The target is bS6, a protein of the small ribosomal subunit, here from Bacteroidota. The binder is a nanobody, and its site spans helical surface and an adjoining charged loop.

Target sequence: MRQYECTFIVDPVLSGDEIKETAQLYVEHLKNNKCEIVNVDEWGIKQLAYPINRRSSGAYFVVEFKTAEVIGNLIEDLELAFRRDDRVLRFLTVKLDKHGVKYNDDKRNGLIGKKKEEKEESAEK

Starting nanobody: EVQLVESGGGLVKPGGSLRLSCAASGFRVRVRIMAWFRQAPGKEREFVSAIGLRGSTDYADSVKGRFTISRDNAKNSLYLQMNSLRAEDTAVYYCAASTEVLFKVENEENYRYWGQGTLVTVSS

A model of the two together, with the target as the first chain:
């Protein structure tokens, strides 16, 4: 199984319902193409580093998913759909290696800060 | 009532050019994808080209470099400039449209709206 992290930014002037519907379109597409959705993280409206299509902010979504290697052009089709979608300002898809997978799992389970706190406590003693 | 009406077909010699038009009317929402398909006699309908609302384009390999798709969003019009025409380009050309984002623009079953077609004949 291959694991990916897909970040995409939805136009903030859309209604909250339309923003969520846009993200759901892509999540359902992944499910319909035999992907397992590991996590969907909605970061909310965030300031952009530079304007995109006259927007200075955007609604961020991060979708982590697993896919079998043989499911054809899934990633290419996904990115082409993003490019065609007037509601999507920007997107980035990255393949996760084992360290990225573990980091994301640890973060979701609350372990990232916990490991740092335990190390810092030990150092003080 | 939604209508797609193609025009511009005709008879042309090999190496010639034609420009097809498609006028879309009756849509109450944005037309996100517009596309051209064609059907040669005795063959299944095949994808030619598609264009998104923001100008992104896709072409079948057989027409890349010879055909140029464009659209006028204010008029809801679609165009296909066909250059360097060949005998194998002879077909009925269909305008198609979708109000939804499509993940596979080349799959005809994904388009809800279709024109009646315009005949292009490429012959000596």

Every structure and effect here is predicted, and nobody has measured binding. Numbering runs sequentially along each chain, with no antibody scheme.

At the start, the nanobody's Arg30 and Arg32 (CDR1) form salt bridges with target Asp86, and its Asp58 (CDR2) pairs with target Arg84. Phe103 (CDR3) rests against the target's Leu25, Tyr26, His29, Leu78 and Ala81. All swaps are made in the best nanobody so far, called the template.

## Design 1: L53R, D58E

This CDR2 pair is computed to be strongly unfavorable. In the template, Leu53 lies against target Asp86 and Asp58 bridges to target Arg84. The variant has no reliable pose, so its contacts cannot be read. Glutamate keeps the charge, but its extra length may misplace the carboxylate.

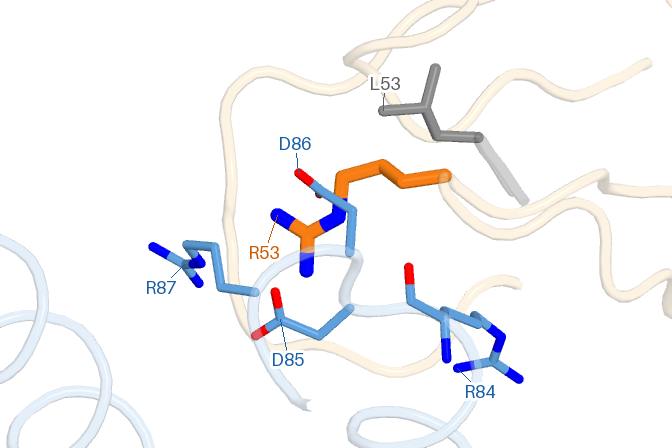
L53R overlaid on the template's pose near target Arg84 and Asp86, with the old side chain gray, the new one orange and target residues blue. These views use one predicted model apiece and draw its polar contacts as dashes; only those that persist from model to model count as bonds in the text.

## Design 2: V31I, S56I

The two isoleucines are computed to be favorable, and both enter the template. Position 31 (CDR1) makes no lasting contact before or after. In CDR2, Ser56 only grazes target Arg84, whereas Ile56 packs against it and target Arg83. An arginine's hydrocarbon stem suits a nonpolar partner, making S56I the likelier contributor.

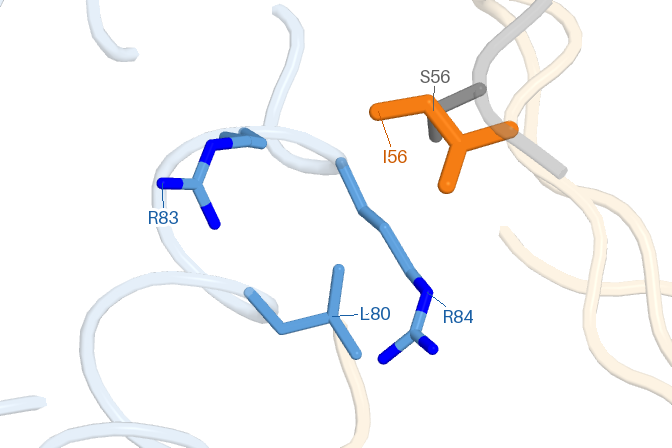
S56I beside target Leu80, Arg83 and Arg84.

## Design 3: R30I, R32Q

Making these CDR1 swaps is computed to be very unfavorable. Neither neutral side chain can replace the arginines' salt bridges to target Asp86, which may be why the nanobody is no longer placed with confidence.

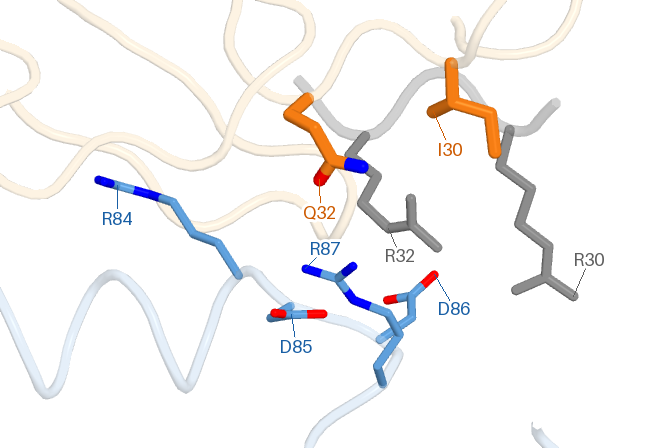
R30I and R32Q near target Asp86 and Arg87.

## Design 4: I33V, D58I

Here the computed effect is strongly unfavorable. The template holds target Arg84 through packing from Ile33 (CDR1) and charge from Asp58. Valine shortens the first and isoleucine removes the second, a plausible explanation, although the variant's pose is too uncertain to check.

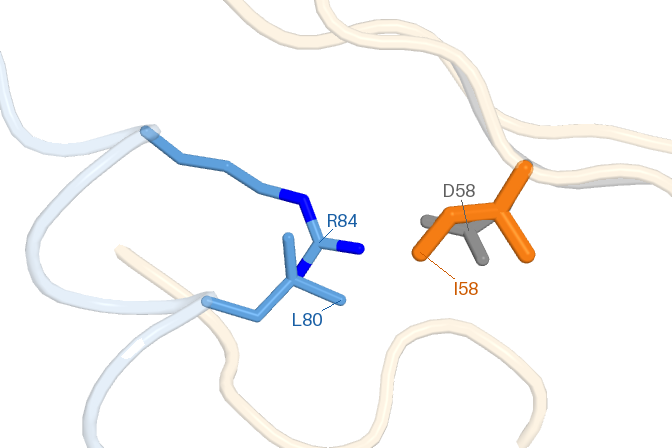
D58I overlaid on the template's pose, with target Leu80 and Arg84.

## Design 5: R30N, R32D

These swaps are computed to be highly unfavorable. Both CDR1 partners of target Asp86 are removed, and no dependable pose emerges. Asp32 might in principle pair with nearby target Arg87, but it could also repel Asp86.

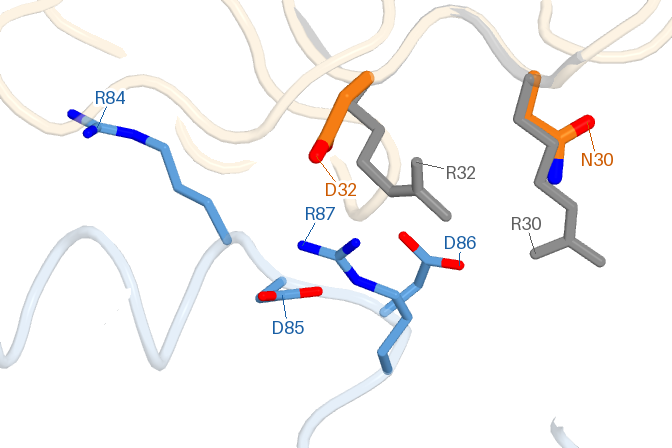
R30N and R32D overlaid on the template's pose, near target Asp86 and Arg87.

## Design 6: R54L, F103I

The combination is computed to be strongly unfavorable. Arg54 (CDR2) hydrogen bonds to the backbone of target Asp85 and Val88, which a leucine side chain cannot do. Isoleucine lacks the flat ring that Phe103 lays on the helices. With the new pose unresolved, either loss could be responsible.

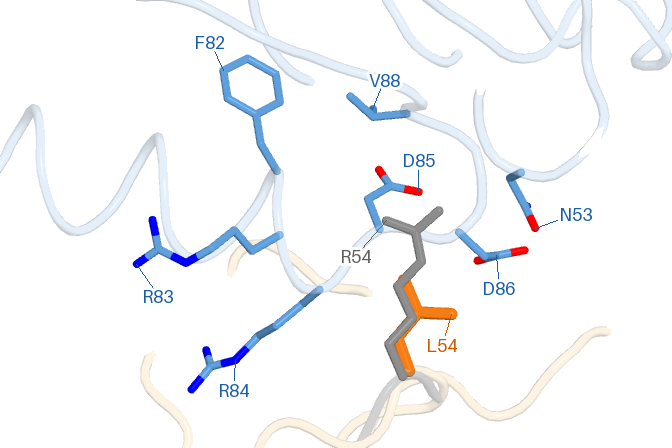
R54L with target Asp85, Asp86 and Val88.

## Design 7: L102W, F103N

For this CDR3 pair, the computed result is very unfavorable. Leu102 only brushes target Ala81 and Arg84, while Phe103 covers the largely nonpolar helical patch. Small, polar asparagine probably suits that patch poorly, and tryptophan may crowd its surroundings, but there is no trustworthy pose to inspect.

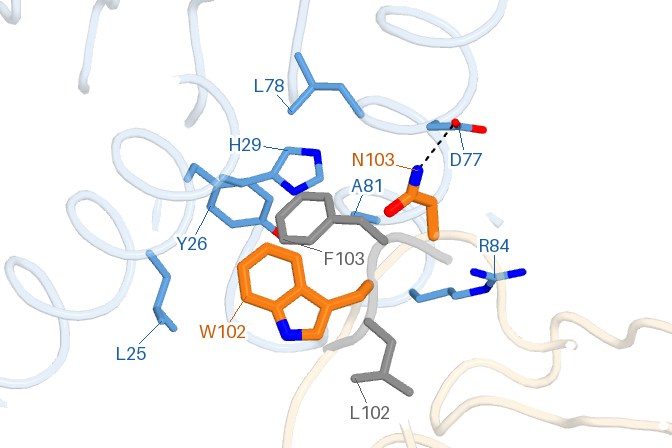
L102W and F103N with target Tyr26, His29, Ala81 and Arg84.

## Design 8: D58E, F103Y

Together these are computed to be strongly unfavorable. Adding just a methylene to the partner of target Arg84 and a hydroxyl to the ring on the helices leaves the docking uncertain. D58E also appears in design 1, which casts suspicion on it without clearing tyrosine.

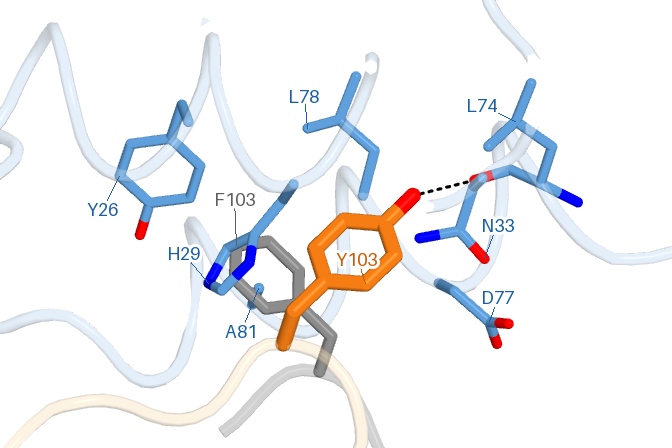
F103Y among target Tyr26, His29, Asp77 and Leu78.

## Design 9: R30G, R32K

This design is computed to be unfavorable. Gly30 loses the bridge to target Asp86, Lys32 keeps its own, and the nanobody's Leu53 stops packing there. Retaining a positive charge may explain why the setback is smaller than in designs 3 and 5.

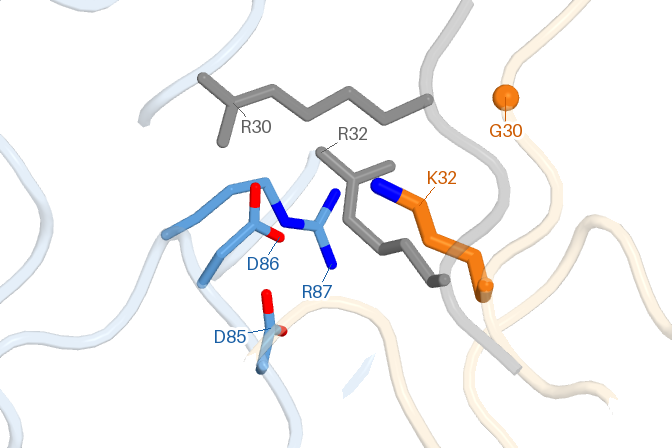
R30G and R32K beside target Asp85, Asp86 and Arg87.

## Design 10: R32N, I33V

The computed change is unfavorable. Asn32 gives up both the bridge to target Asp86 and the packing against target Arg87, while Val33 scarcely reaches target Arg84. Arg30 remains in CDR1, perhaps limiting the damage.

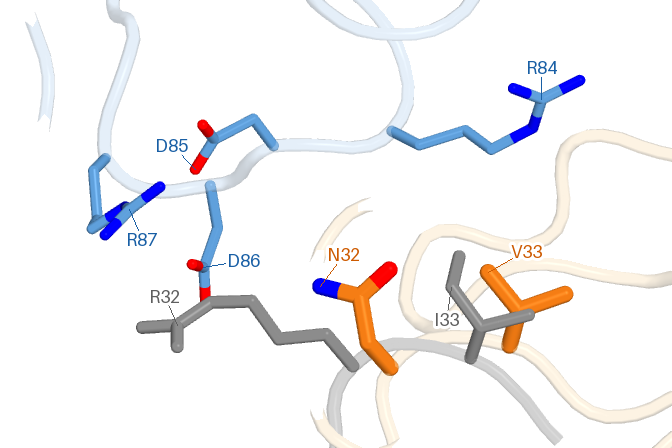
R32N and I33V with target Arg84, Asp86 and Arg87.

## Design 11: G52S, L53R

These CDR2 swaps are computed to be strongly favorable, and both join the template. Ser52 packs against target Arg84, where glycine has no stable contact. Arg53 turns leucine's simple contact with target Asp86 into a salt bridge. Either swap may contribute, and the return of L53R suggests that D58E is the problem in design 1, though the backgrounds differ.

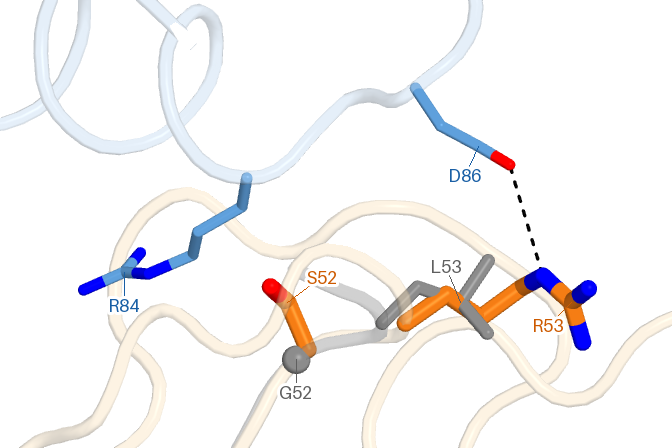
G52S and L53R with target Arg84 and Asp86.

## Design 12: R32D, R53F

Against the new template, this pair is computed to be unfavorable. Both positions lose their bridges to target Asp86: Asp32 makes no persistent contact, and Phe53 only skims it. Elsewhere, Arg54 gains packing on target Arg84 but loses its bond to target Val88, while the nanobody's Ile33 and Val101 also lose packing. The disturbance seems to spread beyond the missing charges.

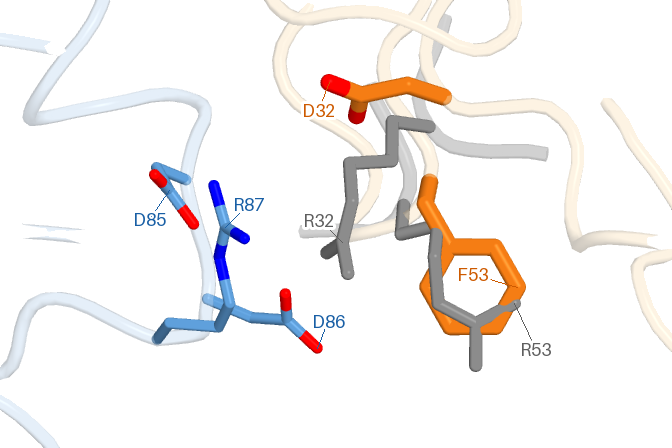
R32D and R53F near target Asp85, Asp86 and Arg87.

## Design 13: I56L, F103V

The outcome is computed to be very unfavorable. Leu56 touches target Arg84 only lightly, where Ile56 packs against it. Val103 still meets target His29 and Asp77 but loses Leu25, Tyr26, Leu78 and Ala81. Both swaps stay hydrophobic, so size and shape appear to matter.

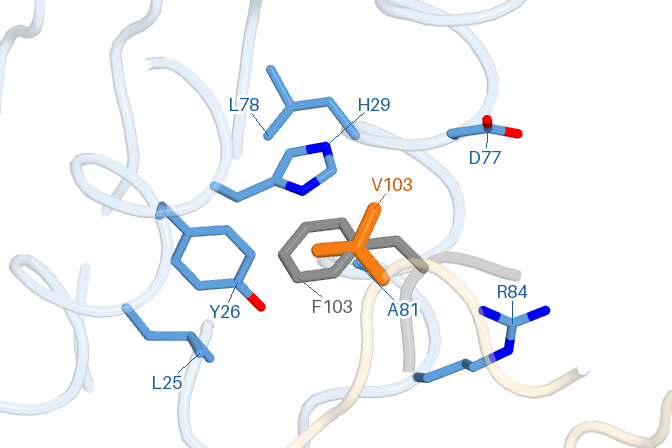
F103V with target Leu25, Tyr26, His29, Asp77, Leu78 and Ala81.

## Design 14: V101H, F103L

Changing these CDR3 residues is computed to be strongly unfavorable. His101 stays on target Asp85 but trades Ala81 for Leu25. Leu103 keeps target Leu25, Tyr26 and His29 while losing Asp77, Leu78 and Ala81, so leucine apparently cannot span the patch. Also gone are the Arg53 bridge to target Asp86, and the Ile33 packing and Leu102 backbone hydrogen bond to target Arg84.

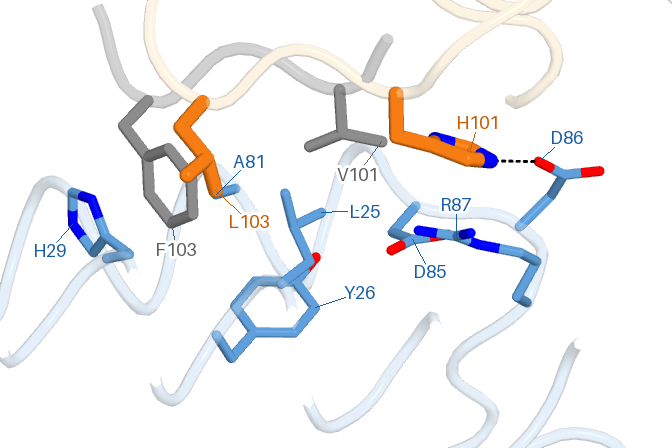
V101H and F103L with target Leu25, His29, Ala81 and Asp85.

## Design 15: R54K, V105E

These two are computed to be highly unfavorable. Arg54 bonds to the backbone of target Arg83, Asp85 and Val88; Lys54 keeps only the Arg83 bond and rests against target Asp86, probably because it lacks arginine's forked head. Glu105 (CDR3) preserves valine's packing on target Arg84 and adds a salt bridge, but Asp58 loses its own, suggesting that the acids compete.

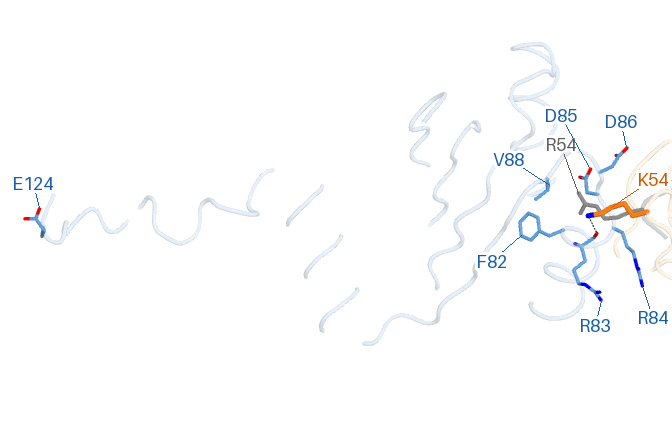
R54K with target Arg83, Asp85, Asp86 and Val88.

## What this target wants

The best is design 11, which carries V31I, G52S, L53R and S56I. It is computed to be far more favorable than the start, with a confidently predicted interface.

Final nanobody: EVQLVESGGGLVKPGGSLRLSCAASGFRVRIRIMAWFRQAPGKEREFVSAISRRGITDYADSVKGRFTISRDNAKNSLYLQMNSLRAEDTAVYYCAASTEVLFKVENEENYRYWGQGTLVTVSS

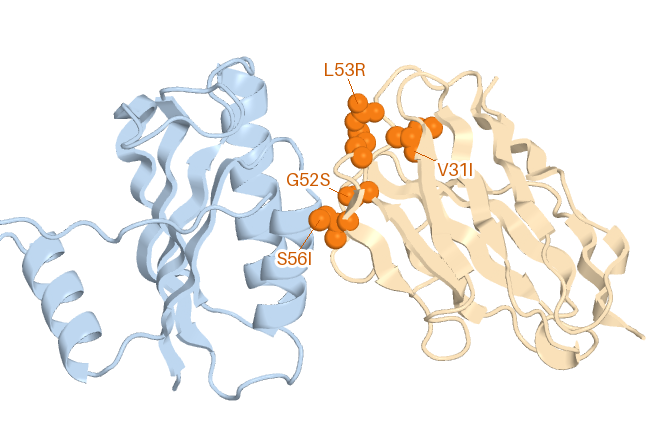
The final complex, with the target pale blue, the nanobody pale orange and side chains changed from the start as orange spheres.

The predictions favor positive charge around target Asp86, supplied by the nanobody's Arg30, Arg32 and Arg53, with Arg54 bonding to the neighboring target backbone. They also favor surrounding target Arg84 with packing from Ile33, Ser52, Ile56 and Val105, plus a short acid at position 58. On the helices they prefer phenylalanine at 103, flanked by Val101 and by Lys104, which pairs with target Asp77.

Because the swaps come in pairs, individual preferences remain inferences. With that caveat, avoid stripping positive charge from CDR1, lengthening or neutralizing Asp58, adding a rival acid at 105, or replacing Arg54 or Phe103, even with close chemical relatives.